Minibinder design against a Gongylonema pulchrum anticodon-binding domain protein

Target, an aminoacyl-tRNA synthetase class I anticodon-binding domain-containing protein: MDQLVLDAYGHKAIQSADVDNELVPEVMRRLQRFLPEGAAELLADPSYVKKVLDLFDRTDRKLSYLEQLTECDFKYYFLRPSSPAKLLAHFEADVVSNVLRSVIDCTEWSLDSLRNLAAGHGMKYAAVLQIIRLALIDSRNGPPVMELFQFFGKDECLKRFSELLVKLEQCEVSAAA

Starting minibinder, 63 residues: MSLFDGKSKEEVFRAFAKAYIKNGGDLKYYVKDLYIDDNDEPPTEKELEKVYEELKKIIKELR

Backbone model:
């Protein structure tokens, strides 16, 4: 491969590169320098990195440069939410914990099951969806919950929910008066 | 409480259209999400089609 082409990882280089042998290793190498240590696990998984790259190939939006994946709208693919602060700005900690535990215990993650979950908690359906989105990507806005479930898969979602539950329990213990 | 309290209907639809353009996926899930945020209920098939066509128009305008 021409060294001049490899040195220019802009739009043209990304579109022409070998995804498995070129783009995936380059994302793993470059993004570790720009993302916090918490992103290291997912950046170290080549099949996951490829899954993220394939997502951008499905849309009209193509990557113009690899570091685009470190921007706040995209970094959540690699960086699991580390703080419940945005959740706690809108919801009580025990409410969030109870919802997330119920989601973890659901046998099927469908819009119908989430609507029933919300009714069982005496909560608005939209509020449950906001809690899940915040737990997965640390934002009230973003892709629909069903798209996030489909992209991340159950195991990754469960990891994000479980890690957040641990942090919520730590906040409840620290704030107990 | 809506994600978009204090925003016009057009601002909300544009925000959802921009999210779809950015992230891709199934536009019908974006429509359902938008409808649930506004109405706290899932849309009927007729309501889904109405919102779907409106959102498609805005997506085309943004391109």
């Amino acid at each position: 491969m021409d060294q001049l082409v490899l040195d220019a990882y802009g739009h043209k280089a990304i579109q022409s590169a070998d995804v498995d042998n070129e783009l995936v290793p380059e994302v793993m190498r470059r993004l570790q320098r720009f993302l916090p240590e918490g992103a290291a696990e997912l950046l170290a998984d080549p099949s996951y990195v490829k899954k993220v790259l394939d997502l951008f190939d499905r849309t009209d939006r193509k990557l113009s440069y690899l570091e685009q994946l470190t921007e706040c709208d995209f970094k959540y693919y690699f960086l699991r939410p580390s703080s419940p602060a945005k959740l706690l700005a809108h919801f009580e900690a025990d409410v969030v914990s109870n919802v997330l535990r119920s989601v973890i215990d659901c046998t099927e993650w469908s819009l119908d099951s989430l609507r029933n979950l919300a009714a069982g908690h005496g909560m608005k359906y939209a509020a449950v969806l906001q809690i899940i989105r915040l737990a997965l990507i640390d934002s009230r806005n973003g892709p629909p919950v069903m798209e996030l479930f489909q992209f991340f898969g159950k195991d990754e979602c469960l990891k994000r929910f479980s890690e957040l539950l641990v942090k919520l329990e730590q906040c409840e213990v620290s704030a107990a008066a | 409480m809506s994600l978009f309290d204090g925003k016009s209907k057009e601002e909300v639809f544009r925000a959802f259209a921009k999210a779809y353009i950015k992230n891709g996926g199934d536009l019908k899930y974006y429509v359902k999400d938008l409808y649930i945020d506004d109405n706290d209920e899932p849309p009927t098939e007729k309501e889904l089609e109405k919102v779907y066509e409106e959102l498609k128009k805005i997506i085309k305008e943004l391109r």

The site on the target combined a nonpolar surface (Leu111, Tyr125, Ala126, Leu129, Pro143, Pro144 and Met146) with basic residues (Arg115, Arg133 and Arg140) and acidic ones (Asp60, Asp73 and Glu147). The starting binder met it with its second helix, the end of its first helix and several loop residues.

All structures and outcomes here came from computer prediction, and none from an assay. Every swap was made in the binder, and each variant was built on and compared with the template, meaning the best design up to that point.

1. Phenylalanine 4 to tyrosine was modeled with aspartate 37 to glutamine, and the pair appeared to impair binding. Both original side chains had only grazed the target. The new Tyr4 hydrogen-bonded to target Asn141, and Gln37, in the second helix, to target Gln130. These added bonds did not explain the decline, and the starting design remained the template.

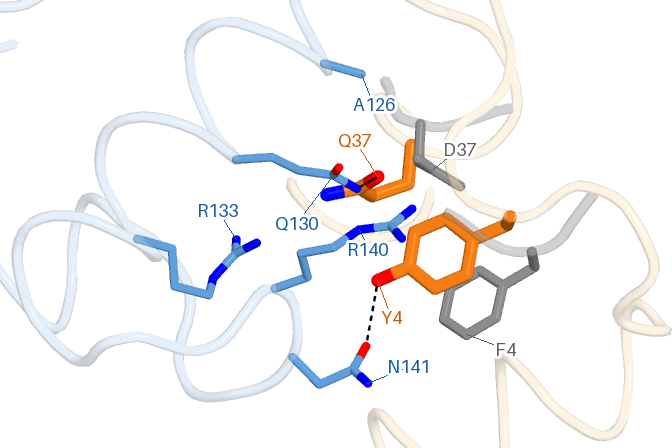
Aspartate 37 to glutamine and phenylalanine 4 to tyrosine near target Gln130 and Asn141, with old side chains gray, new ones orange and target residues blue. The close-ups each come from a single predicted structure, whose polar contacts are dashed; the description keeps to bonds found in a majority of the models.

2. Where lysine 22 to glutamate and aspartate 37 to glutamine were made, predicted affinity fell steeply. Lys22, in the binder's first helix, had rested against target Phe74 and formed a salt bridge with target Asp73. The variant could not be placed reliably on the target. Repulsion between Glu22 and that aspartate was a plausible cause, though the swap was not tested alone.

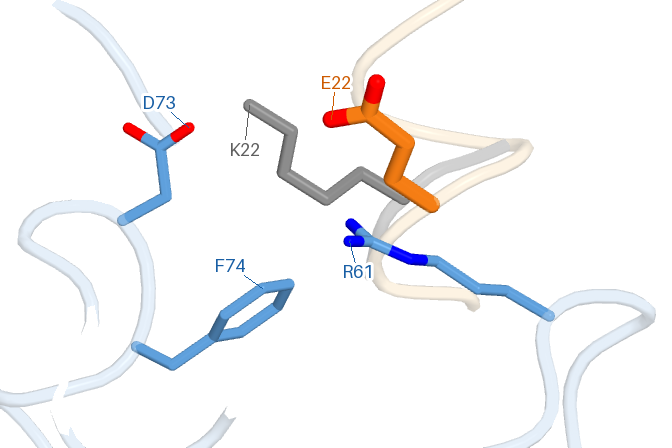
Lysine 22 to glutamate near target Arg61, Asp73 and Phe74, with the variant overlaid on the template's pose.

3. What lysine 32 to asparagine, isoleucine 36 to phenylalanine and arginine 63 to lysine did to predicted binding was reduce it. Asn32 kept the contact with target Leu111, but Lys63 lost the terminal salt bridge to target Asp60. In the second helix, Ile36 had lain against target Tyr125, Ala126 and Leu129, whereas Phe36 met target Arg115 and Tyr125. Binder Asp40 also lost its hydrogen bonds to the target backbone, perhaps displaced by the bulkier ring, although binder Tyr29 gained one to target Gln150.

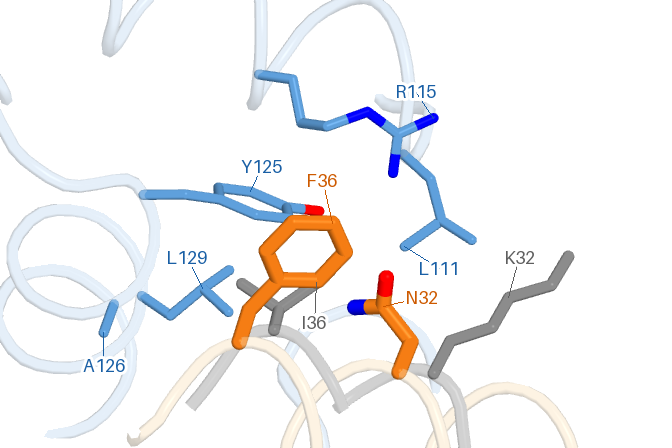
Isoleucine 36 to phenylalanine and lysine 32 to asparagine among target Leu111, Arg115, Tyr125, Ala126 and Leu129.

4. The binder with lysine 22 to valine and tyrosine 29 to arginine was predicted to underperform the template by a wide margin. No dependable bound structure emerged. Valine could not replace the lysine's salt bridge to target Asp73, and arginine put a flexible, charged chain where the Tyr29 ring of the second helix had covered target Pro144, Met146 and Glu147. Either loss could have been responsible.

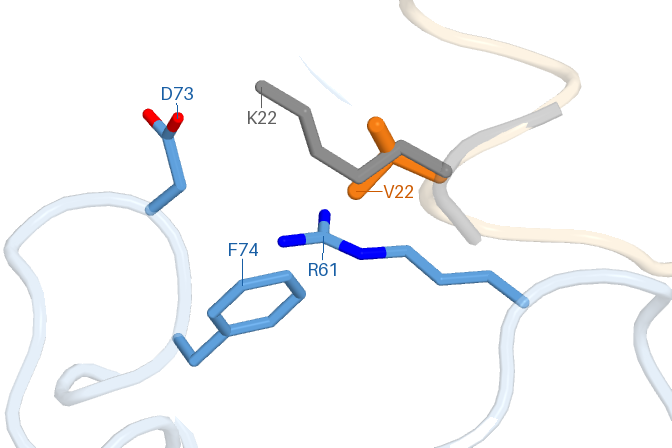
Lysine 22 to valine beside target Arg61, Asp73 and Phe74, with the variant superimposed on the template's pose.

5. When phenylalanine 4 to leucine, glycine 24 to phenylalanine and aspartate 37 to asparagine were introduced, binding was predicted to weaken greatly. The old residues had all made only glancing contact, Gly24 with target Thr59 and Glu147, and the variant's placement was uncertain, so contacts explained little. Glycine permits backbone angles that other residues resist, and the loop after the first helix may have needed that freedom.

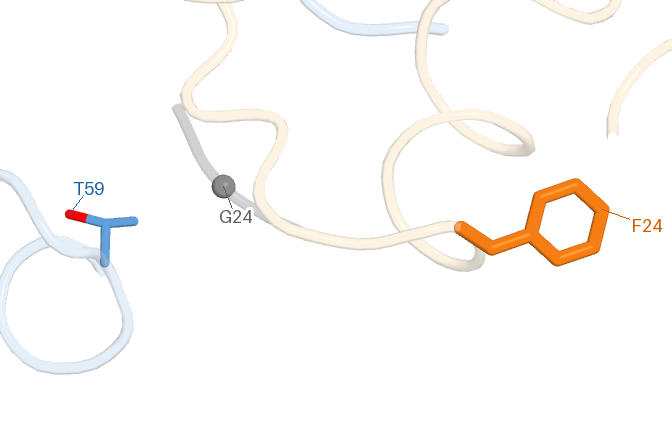
Glycine 24 to phenylalanine near target Thr59, with the variant set onto the template's pose.

6. Phenylalanine 4 to tyrosine was modeled with proline 42 to leucine, and together they appeared to enhance binding. Pro42, in the loop after the second helix, had touched target Arg115 and Tyr125; Leu42 reached target Leu111, Asp112 and Tyr125. Binder Tyr4 hydrogen-bonded to target Asn141, and binder Tyr29 to target Gln150. Since Tyr4 had also featured in the weaker variant 1, fuller nonpolar packing by leucine was a reasonable but unproven explanation. This variant became the template.

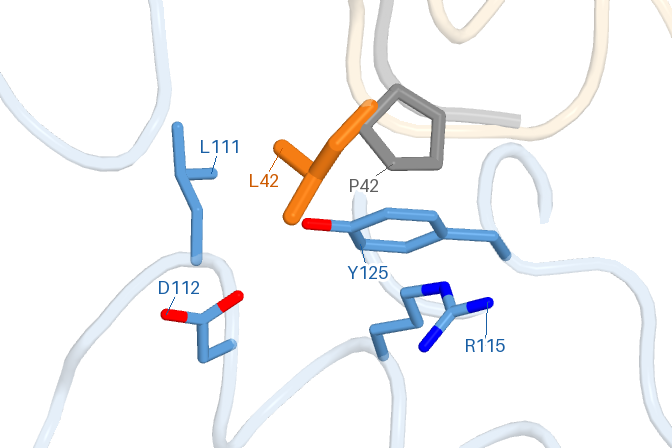
Proline 42 to leucine among target Leu111, Asp112, Arg115 and Tyr125.

7. Where tyrosine 29 to phenylalanine and leucine 42 to glutamate were made, computed affinity dropped sharply. The prediction gave no trustworthy complex. Phenylalanine lacked the hydroxyl for the hydrogen bond to target Gln150, while glutamate brought a negative charge to the leucine's place beside target Leu111 and Asp112. Both changes might have contributed.

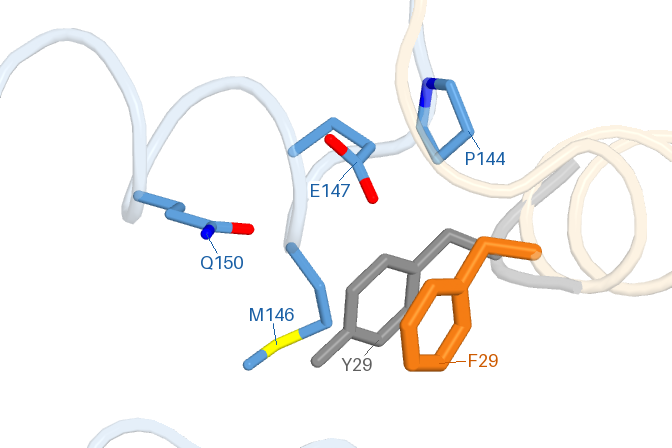
Tyrosine 29 to phenylalanine beside target Pro144, Met146, Glu147 and Gln150.

8. What isoleucine 21 to alanine and leucine 42 to aspartate did to predicted binding was reduce it severely. Ile21, in the first helix, had only brushed target Arg61, and the variant's position on the target was unresolved. As in variant 7, an acid at binder position 42 may have sacrificed nonpolar packing and repelled target Asp112, although the smaller Ala21 could also have loosened the binder's fold.

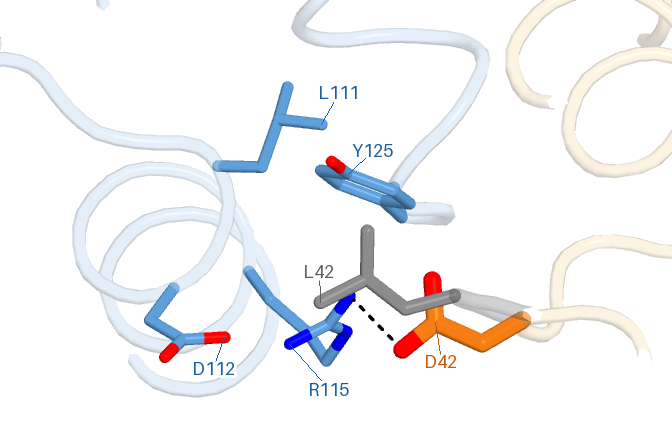
Leucine 42 to aspartate among target Leu111, Asp112, Arg115 and Tyr125.

9. The binder with tyrosine 4 to phenylalanine, leucine 42 to proline and isoleucine 58 to valine underperformed the template in the prediction. Undoing variant 6 removed the hydrogen bonds to target Asn141 and Gln150, and Pro42 met target Arg115 in place of Leu111, Asp112 and Tyr125. Position 58, in the third helix, made no lasting target contact with either side chain. The result supported keeping Tyr4 and Leu42 as a pair.

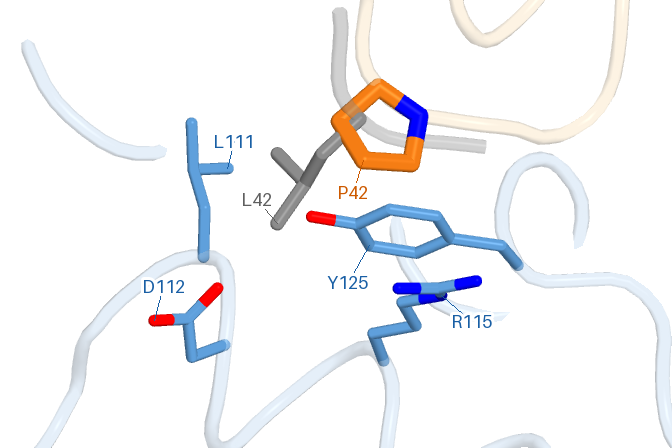
Leucine 42 to proline near target Leu111, Asp112, Arg115 and Tyr125.

10. When leucine 3 to lysine and asparagine 39 to phenylalanine were introduced, binding was predicted to weaken. Leu3, in the binder's opening loop, had leaned on target Gln130 and Arg140, but Lys3 held no consistent contact, possibly because the arginine repelled it. Position 39, at the end of the second helix, did not engage the target persistently before or after.

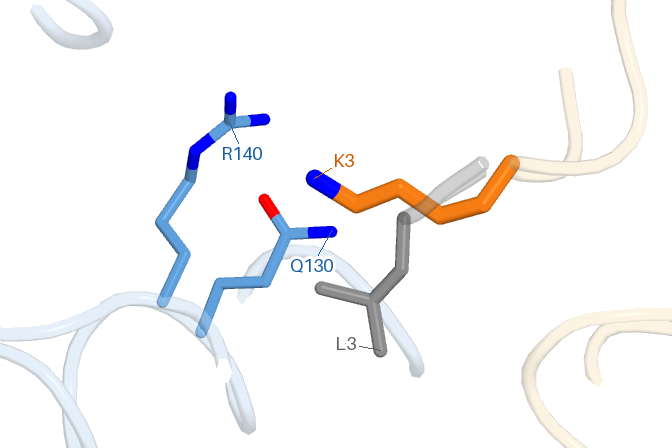
Leucine 3 to lysine near target Gln130 and Arg140, with the template overlaid on the variant's pose.

11. Tyrosine 29 to alanine, aspartate 33 to methionine and aspartate 37 to tyrosine were modeled together, and they appeared to impair binding heavily. These second-helix swaps removed the ring over target Pro144 and Met146, removed the charge paired with target Arg133, and added bulk near target Ala126 and Gln130. With no credible bound arrangement and all three made at once, their effects could not be separated.

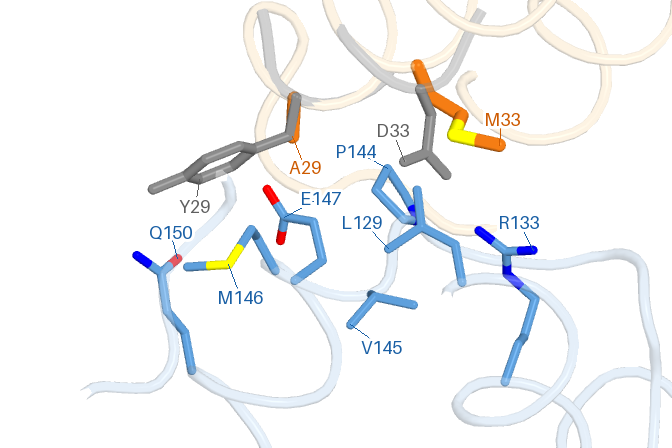
Tyrosine 29 to alanine and aspartate 33 to methionine near target Arg133, Pro144 and Met146, with the variant placed in the template's pose.

12. Where leucine 3 to glutamate, aspartate 33 to glutamate and aspartate 37 to glutamine were made, predicted affinity climbed. Glu3 gave up the leucine's contact with target Gln130 but formed a salt bridge with target Arg140. Glu33, a methylene longer than aspartate, kept the bridge to target Arg133 and the contact with target Pro144, and also reached target Leu129 and hydrogen-bonded to the backbone of target Val145. Position 37 stayed peripheral. The glutamates seemed the likelier contributors, though neither was isolated, and all three swaps entered the template.

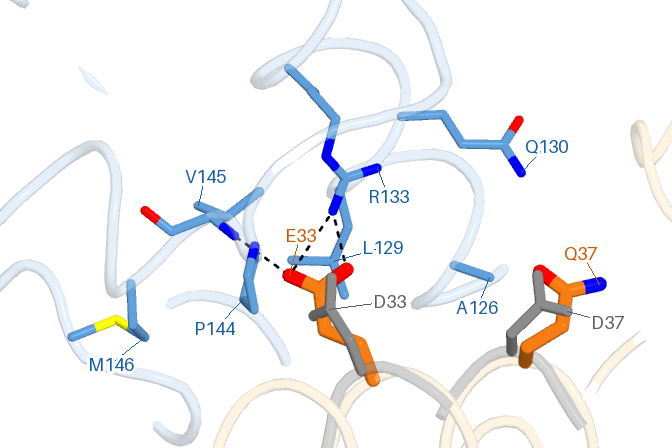
Aspartate 33 to glutamate and aspartate 37 to glutamine near target Leu129, Gln130, Arg133 and Val145.

13. What lysine 22 to tryptophan, aspartate 40 to arginine and arginine 63 to glutamine did to predicted binding was cut it drastically. Lys22 and Arg63 had formed salt bridges with target Asp73 and Asp60, and the loop residue Asp40 had sat against target Lys124 while bonding to the backbone of target Tyr125. The variant found no convincing placement, plausibly because charge matching was lost at each of these spots.

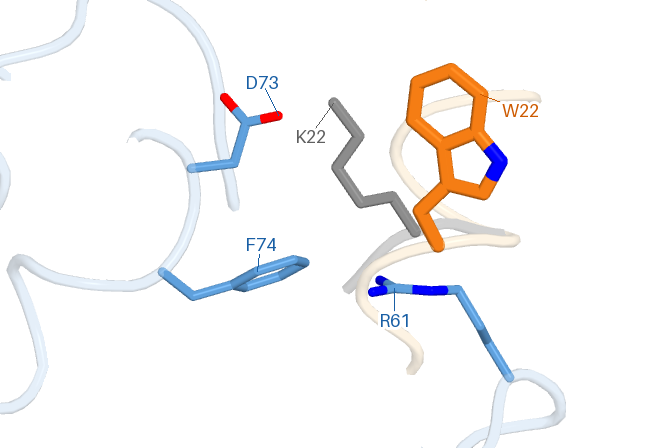
Lysine 22 to tryptophan beside target Arg61, Asp73 and Phe74, with the variant overlaid on the template's pose.

14. The binder with serine 2 to alanine, glutamate 3 to arginine and glutamate 41 to tyrosine fell far short of the template in computed binding. Ser2 had hardly met the target, but the loop residues Glu3 and Glu41 had paired with target Arg140 and Arg115. The new complex was too uncertain to interpret. Losing those salt bridges and setting arginine against arginine offered a likely explanation.

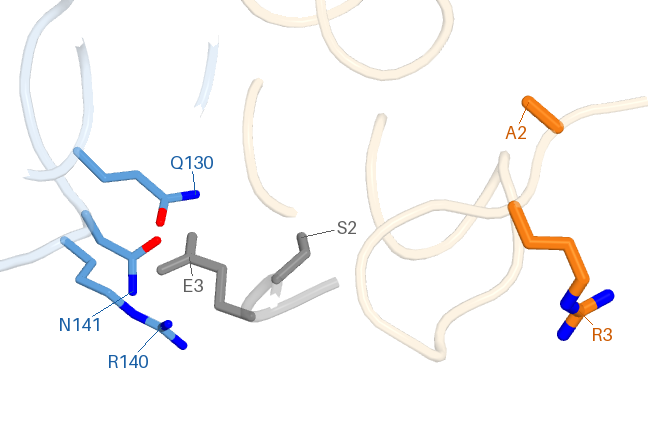
Glutamate 3 to arginine and serine 2 to alanine near target Gln130, Arg140 and Asn141, with the variant superimposed on the template's pose.

15. When asparagine 23 to isoleucine, glycine 24 to leucine and tyrosine 30 to tryptophan were introduced, binding was predicted to become much weaker. Binder Asn23 had rested on target Pro143, and binder Tyr30 on target Pro143 and Pro144. No reliable pose remained. Larger side chains may have crowded these rigid prolines, or replacing the loop glycine may have strained the binder, as suspected in variant 5.

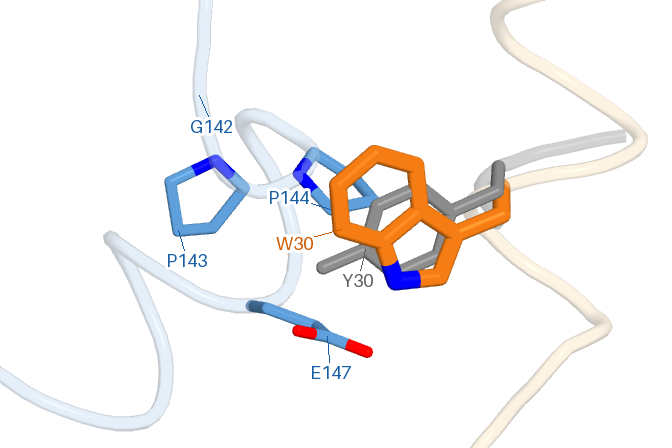
Tyrosine 30 to tryptophan beside target Gly142, Pro143, Pro144 and Glu147.

16. Glutamate 3 to leucine was modeled with isoleucine 36 to valine, and the pair appeared to impair binding. Leu3 regained contact with target Gln130 but could not form the salt bridge to target Arg140. Val36 touched target Tyr125, Ala126 and Leu129, as isoleucine had. The lost charge pair was the more visible change, though the smaller valine may also have packed less fully.

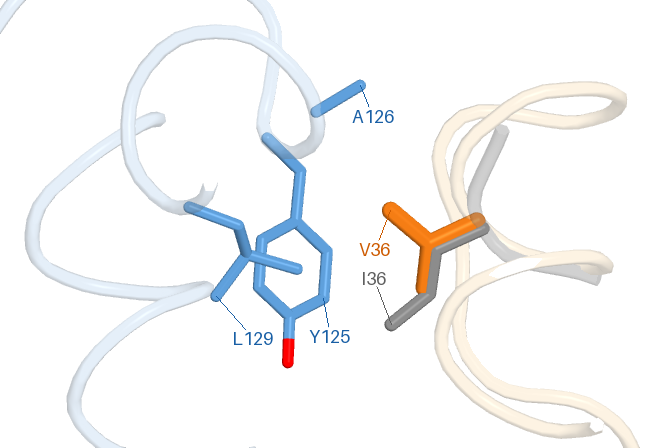
Isoleucine 36 to valine against target Tyr125, Ala126 and Leu129.

The best design overall was variant 12: MSEYDGKSKEEVFRAFAKAYIKNGGDLKYYVKELYIQDNDELPTEKELEKVYEELKKIIKELR

It carried phenylalanine 4 to tyrosine and proline 42 to leucine from variant 6, plus leucine 3 to glutamate, aspartate 33 to glutamate and aspartate 37 to glutamine. Its interface was modeled with confidence, and its predicted binding was far better than that of the starting design.

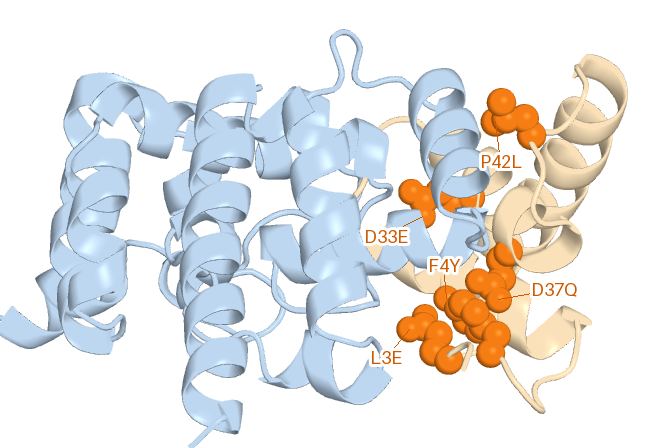
The final complex, with the target pale blue, the binder pale orange and the side chains that differ from the start as orange spheres.

The predictions favored a binder with close nonpolar packing along and just after its second helix, though swaps always came in groups and each position's preference remained an inference. The preferred binder set Tyr29 and Tyr30 on the target stretch from Pro143 to Glu147, Ile36 on target Tyr125, Ala126 and Leu129, and Leu42 against target Leu111 and Tyr125. Matched charges accompanied this packing: binder glutamates 3, 33 and 41 faced target Arg140, Arg133 and Arg115, and binder Lys22 and Arg63 faced target Asp73 and Asp60. Binder Asp40 and Glu33 also hydrogen-bonded to the target backbone.

The predictions disfavored variants with a positive charge at binder position 3 or 40, an acid at 42, a larger ring at 30, phenylalanine or valine at 36, bulk in place of Gly24, or any of the tested replacements for Lys22 or Tyr29. Extra hydrogen bonds at the rim were not enough by themselves; the favored designs kept the nonpolar surface covered and met the target's charges with opposite ones.